# Antibody Fv substitutions against an XRE family regulator

The target was an XRE family transcriptional regulator from Campylobacterales, or possibly one domain of it.

Target sequence: MNKKINNLSTDELYILIGKNVARLRSEANLSQLELSLEMGNKSPSLVSAAELYANKRKFNIAQLHKIAKILDIDISEFFKEL

Starting Fv: VH: QVQLVQSGAEVKKPGSSVKVSCKASGGRFNNNTISWVRQAPGQGLEWMGWIVLLTGLTNYAQKFQGRVIITADESSNTAYMELNSLKSEDTAVYYCAKDYQRRNRNGRPVRISAFDIWGQGTMVTVSS VL: DIVLTQTPLSLPVSLGDQASISCRSSQSLVDPRALQRFHWYLQKPGQSPKLLIYKVSDRFSGVPDRFSGSGSGTDFTLKISRVEAEDLGVYFCSQITEAYQATFGAGTKLELK

The site comprised helical residues, including E27, A28, E34, L37, E38 and I70, and loop residues such as N29, L30, S31 and D72. Numbering is sequential along each chain rather than by an antibody scheme, and residues without a chain label belong to the target.

All structures and binding changes were computed, not measured, and reflect a prediction of each mutant's interface. Each mutant was built on and compared with the baseline, the best design up to that point.

## Light-chain E98D

Light-chain E98, in CDR-L3, hydrogen-bonded to S31 and lay against L33 and E34. With aspartate there, predicted binding was unchanged, and the baseline stayed. The shorter side chain only grazed these residues, suggesting the hydrogen bond mattered little.

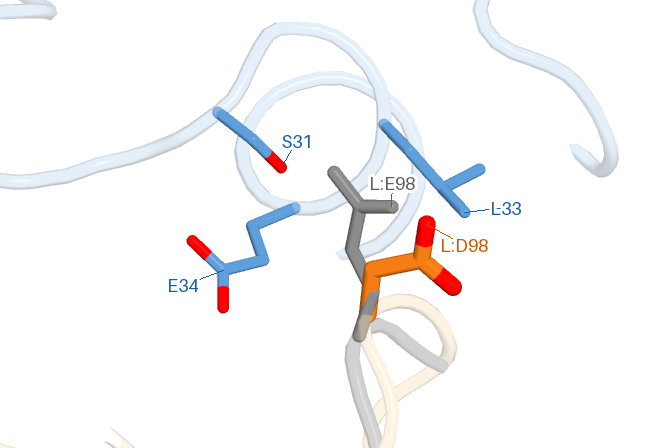
Light-chain E98D beside S31, L33 and E34, with the old side chain gray, the new one orange and target residues blue. Each close-up shows one of several predicted models, with close polar atoms joined by dashes; only those that persist from model to model count as bonds in the text.

## Heavy-chain P109Y + V110P + R111Q + light-chain R33G

In CDR-H3, heavy-chain P109 rested on D72 and heavy-chain V110 skimmed E27 to N29. Heavy-chain R111 formed a salt bridge with E38, lay on L30 and hydrogen-bonded to A28, N29 and I70. In CDR-L1, light-chain R33 engaged N29, S31 and E34.

Computed binding fell sharply, and the set was discarded. No reliable pose emerged. Removing two well-connected arginines was a plausible cause, though no substitution was isolated.

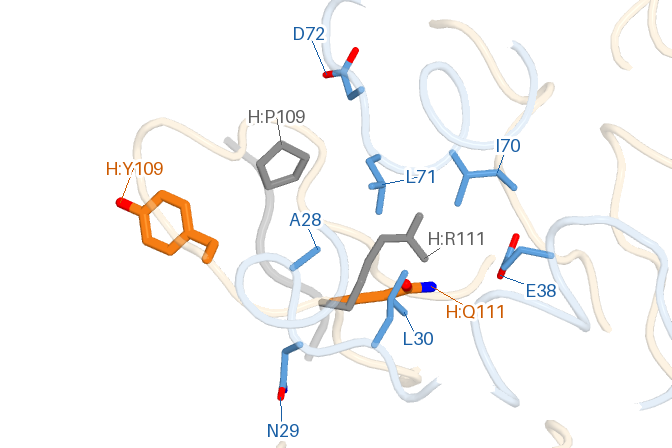
Heavy-chain R111Q + P109Y with A28, N29, L30, E38, I70 and D72.

## Heavy-chain P109L

The proline resting on D72 became leucine. The predicted effect was positive, and this mutant became the baseline.

Leucine still lay against D72, but CDR-H2 gained contacts with L37, K42 and K66, while salt bridges from heavy-chain R28 to D72 and heavy-chain R108 to E27 disappeared. Releasing proline's backbone constraint may have let the antibody settle differently.

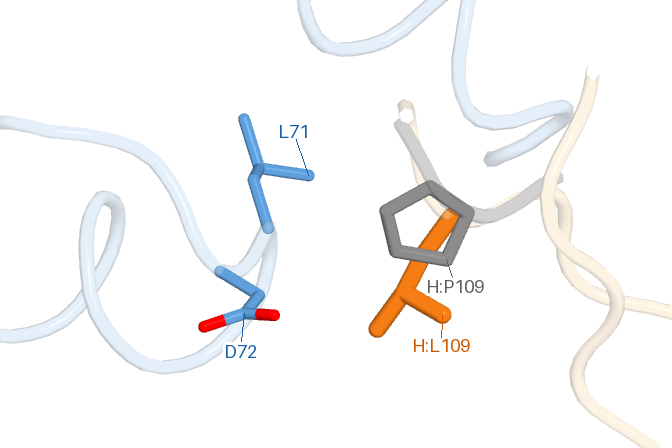
Heavy-chain P109L beside L71 and D72.

## Heavy-chain L57G + R108L + V110T + light-chain R33K

Heavy-chain L57, in CDR-H2, touched L37, G40 and K42, and heavy-chain R108 paired with E77. Heavy-chain V110 skimmed E27 to N29, while light-chain R33 engaged N29, S31 and E34. The mutant ranked lower in the prediction and was dropped.

The new leucine and threonine both reached A28, but glycine and lysine made only glancing contact. The lost polar bonds may have outweighed the added packing.

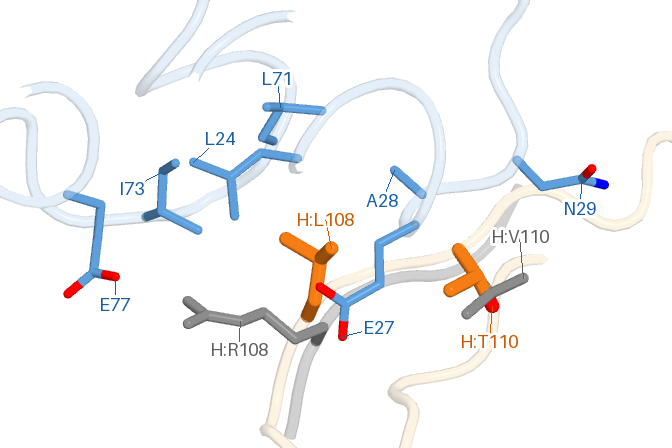
Heavy-chain R108L + V110T with L24, E27, A28, N29 and E77.

## Heavy-chain N31Y + R108E + R111W + light-chain R33T

Heavy-chain N31, in CDR-H1, hydrogen-bonded to the I70 backbone. The three arginines being replaced paired with E77, E38 and E34, respectively. Predicted binding was greatly reduced, so the baseline stood.

The mutant had no dependable pose. Stripping positive charges and adding a negative one probably suited this acidic surface poorly, although individual effects could not be separated.

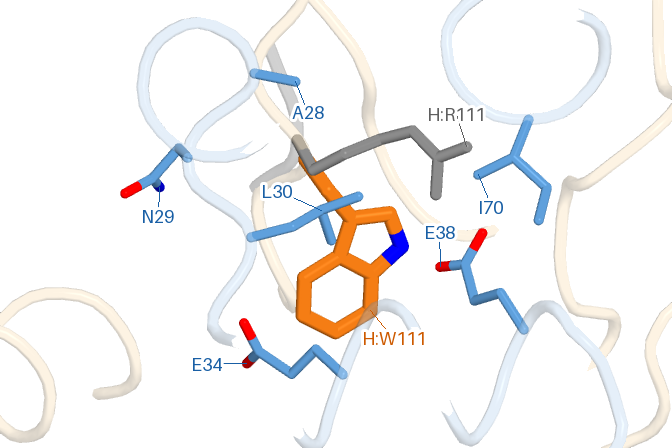
Heavy-chain R111W, laid onto the baseline's pose, with A28, N29, L30, E34, E38 and I70.

## Heavy-chain L57G + L109V + light-chain A99G + Y100F

Heavy-chain L57 touched L37, G40 and K42, and heavy-chain L109 touched D72. In CDR-L3, light-chain A99 brushed L37, while light-chain Y100 lay on E34 and hydrogen-bonded to E38. This combination came out ahead in the prediction, and all four substitutions were carried forward.

Light-chain F100 gave up that hydrogen bond but reached the hydrophobic L30, and the light-chain G99 backbone bonded to E34. Heavy-chain T55 gained a hydrogen bond to the E38 backbone. Smaller side chains may have allowed a closer fit, but no single substitution could be credited.

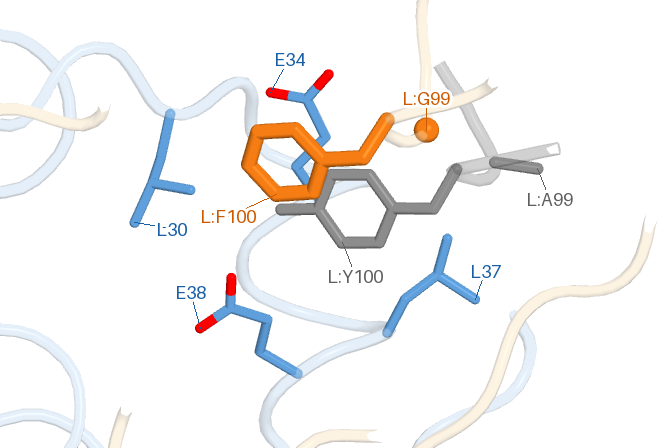
Light-chain Y100F + A99G with L30, E34, L37 and E38.

## Heavy-chain V52L

Heavy-chain V52, in CDR-H2, sat against E38. Leucine improved predicted binding and joined the baseline.

The longer side chain kept E38 and also reached I70, and the light-chain F100 backbone gained a hydrogen bond to E34. Added hydrophobic contact with I70 was the likeliest explanation.

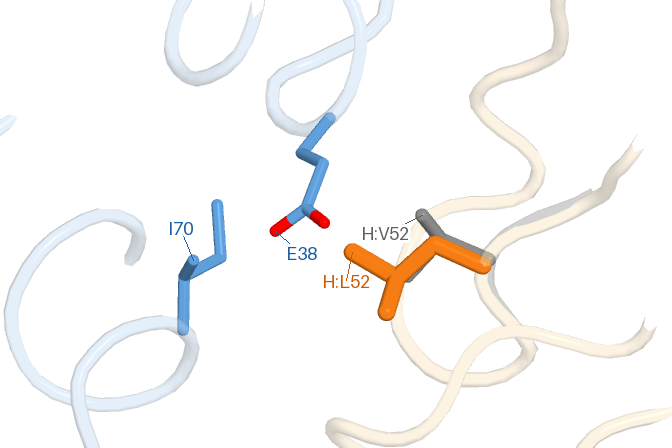
Heavy-chain V52L beside E38 and I70.

## Heavy-chain V109K

Heavy-chain V109 by now only grazed E27, A28, L71 and D72. Lysine left computed binding about level and was not adopted. It formed a salt bridge with D72, whose benefit was perhaps offset by the cost of shedding water from both charges.

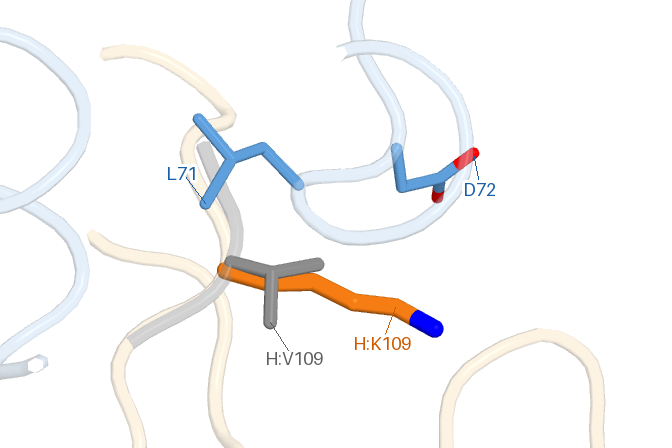
Heavy-chain V109K beside L71 and D72.

## Light-chain F100M

Light-chain F100 lay against L30, E34 and E38. The predicted effect of methionine was neutral, so phenylalanine stayed. Methionine lost E38 but kept L30, E34 and the backbone hydrogen bond, suggesting that a flexible hydrophobic side chain could stand in for the ring.

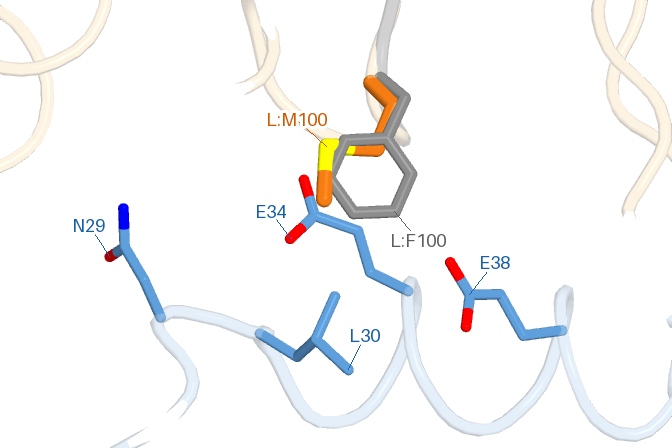
Light-chain F100M with N29, L30, E34 and E38.

## Heavy-chain L52V + T55Y + N59Y + light-chain G99A

In CDR-H2, heavy-chain L52 touched E38 and I70, heavy-chain T55 bonded to the E38 backbone and touched K66, and heavy-chain N59 lay on L37. The light-chain G99 backbone bonded to E34. Computed binding went down, and the mutant was set aside.

Heavy-chain Y55 reached M39, K66 and I70 but lost the hydrogen bond, while the other tyrosine and the alanine kept their predecessors' contacts. Valine again fell short of I70, so undoing heavy-chain V52L probably contributed.

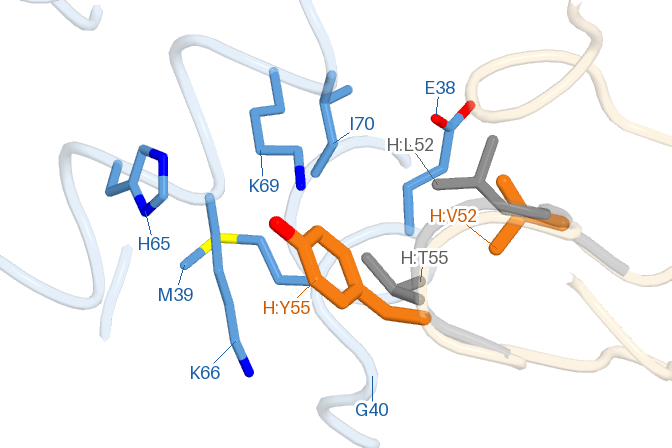
Heavy-chain T55Y + L52V with E38, M39, K66 and I70.

## Heavy-chain G57F + T58F + R111F + light-chain F100I

Heavy-chain G57 and heavy-chain T58 brushed the target near L37. Heavy-chain R111 bridged to E38 and bonded to the I70 backbone, and light-chain F100 covered L30, E34 and E38. The mutant came out behind in the prediction and was not kept.

Heavy-chain F57 reached M39 and G40, but heavy-chain F58 found no stable partner and light-chain I100 lost L30. Heavy-chain F111 kept its backbone bonds to A28 and N29, yet a ring could not replace arginine's polar side-chain bonds, a likely part of the cost.

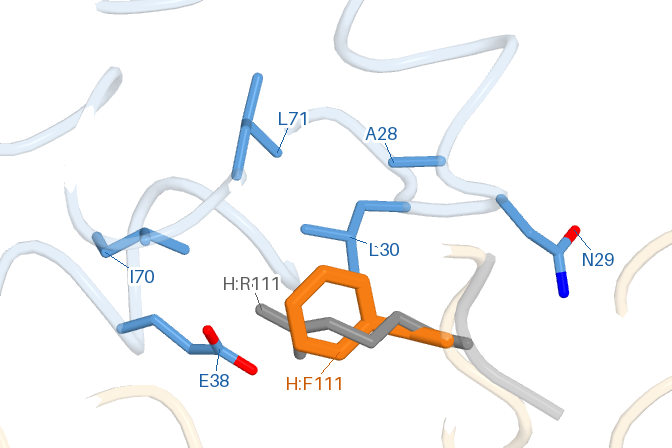
Heavy-chain R111F with A28, N29, L30, E38 and I70.

## Heavy-chain N59Y

The asparagine lying on L37 became tyrosine, this time alone. Predicted binding held steady, as did the baseline. The ring touched only the same leucine, so its extra bulk apparently added little.

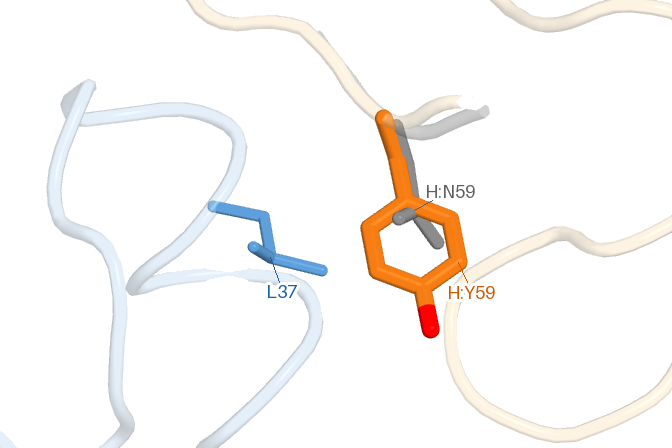
Heavy-chain N59Y beside L37.

## Heavy-chain W50S

Heavy-chain W50, in CDR-H2, lay across L37 and E38. With serine, the predicted effect was strongly negative, and tryptophan was retained.

Serine made no lasting contact, and heavy-chain L52 and heavy-chain N59 lost I70 and L37, respectively. The broad indole ring probably both covered the target helix and supported its own neighbors.

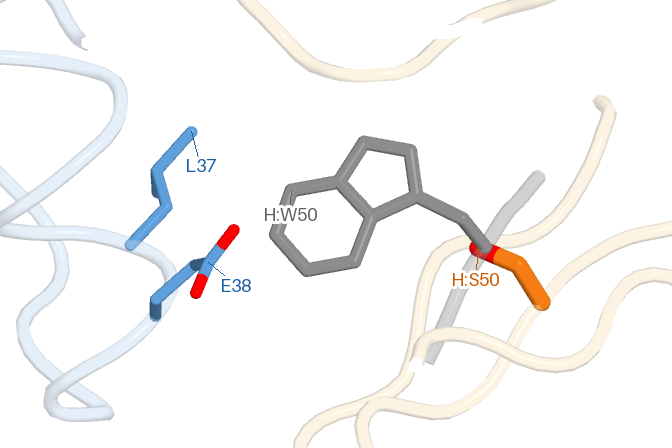
Heavy-chain W50S beside L37 and E38.

## Heavy-chain N59I + V110H + light-chain R37N + E98Y

Heavy-chain N59 touched L37, and heavy-chain V110 skimmed E27 to N29. Light-chain R37, in CDR-L1, paired with E34 and bonded to the N29 backbone, while light-chain E98 bonded to S31. The mutant ranked far lower in the prediction and was abandoned.

Isoleucine kept L37 and histidine bonded to the E27 backbone, but both new light-chain residues lost contact. The CDR-L3 backbone bonds to E34 also vanished. A weakened hold around E34 may have explained the drop.

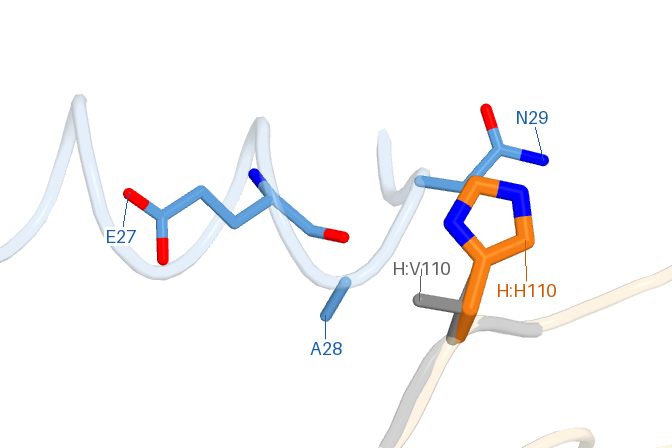
Heavy-chain V110H with E27, A28 and N29.

## Heavy-chain N31D

Heavy-chain N31 rested on I70 and hydrogen-bonded to its backbone. Aspartate reduced predicted binding, so asparagine remained.

The new residue had no stable target contact, and heavy-chain L52 also lost I70. Charged aspartate cannot donate a hydrogen bond to a backbone carbonyl, which probably accounted for the loss.

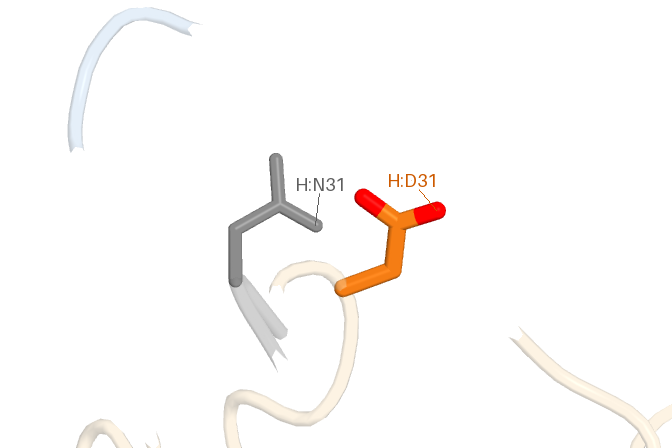
Heavy-chain N31D, with the old binder laid onto the new pose and no target residue close enough to draw.

## Light-chain E98S

Light-chain E98 bonded to S31 and touched L33, but sat near the like-charged E34. Serine made no appreciable difference to computed binding and was not carried forward.

It only grazed L33 and E34, and light-chain R33 lost its salt bridge to E34. Relief from repulsion may have balanced the lost bonds.

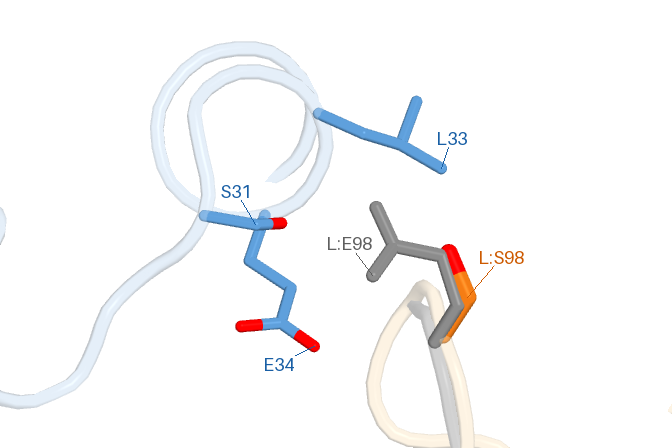
Light-chain E98S with S31, L33 and E34.

## Heavy-chain R108I

Heavy-chain R108 now paired with E27 and E77 and touched L24, close to the positive R23. The isoleucine mutant ranked about the same in the prediction, leaving the baseline in place.

Isoleucine lay against E27 and A28, while heavy-chain N104 and heavy-chain N106 gained hydrogen bonds to E27. These contacts apparently compensated for the salt bridges.

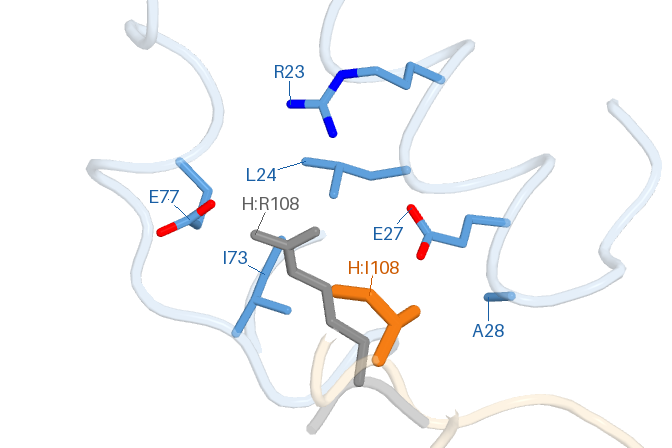
Heavy-chain R108I with R23, L24, E27, A28 and E77.

## Final design and what the predictions favored

The best design carried heavy-chain V52L + L57G + P109V and light-chain A99G + Y100F. It ranked far above the start in predicted binding, with a confidently modelled interface.

Final Fv: VH: QVQLVQSGAEVKKPGSSVKVSCKASGGRFNNNTISWVRQAPGQGLEWMGWILLLTGGTNYAQKFQGRVIITADESSNTAYMELNSLKSEDTAVYYCAKDYQRRNRNGRVVRISAFDIWGQGTMVTVSS VL: DIVLTQTPLSLPVSLGDQASISCRSSQSLVDPRALQRFHWYLQKPGQSPKLLIYKVSDRFSGVPDRFSGSGSGTDFTLKISRVEAEDLGVYFCSQITEGFQATFGAGTKLELK

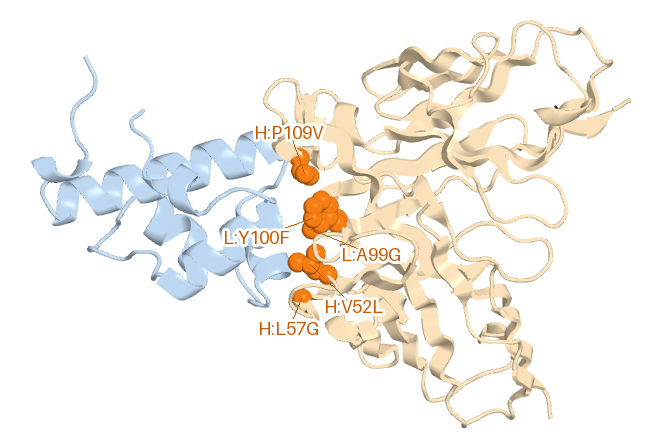
The final complex, with the target pale blue, the binder pale orange and side chains that differ from the start as orange spheres.

The predictions favored hydrophobic cover over L37, E38 and I70, from the large ring of heavy-chain W50 and the reach of heavy-chain L52. They also favored a neutral hydrogen-bond donor at heavy-chain 31, facing the I70 backbone. At light-chain 100, phenylalanine and methionine covered L30 and did about equally well.

Arginines met the acidic residues: heavy-chain R111 at E38, heavy-chain R103 at D72, and light-chain R33 and light-chain R37 at E34. Heavy-chain R103 was never varied. Every mutant replacing one of the others ranked lower, though always with additional substitutions.

Heavy-chain 59, 108 and 109 and light-chain 98 tolerated some change, and an extra salt bridge to D72 brought no predicted gain. The predictions argued against shrinking heavy-chain W50, placing an acid at heavy-chain 31, returning to proline at heavy-chain 109, or removing the arginines facing E34 and E38.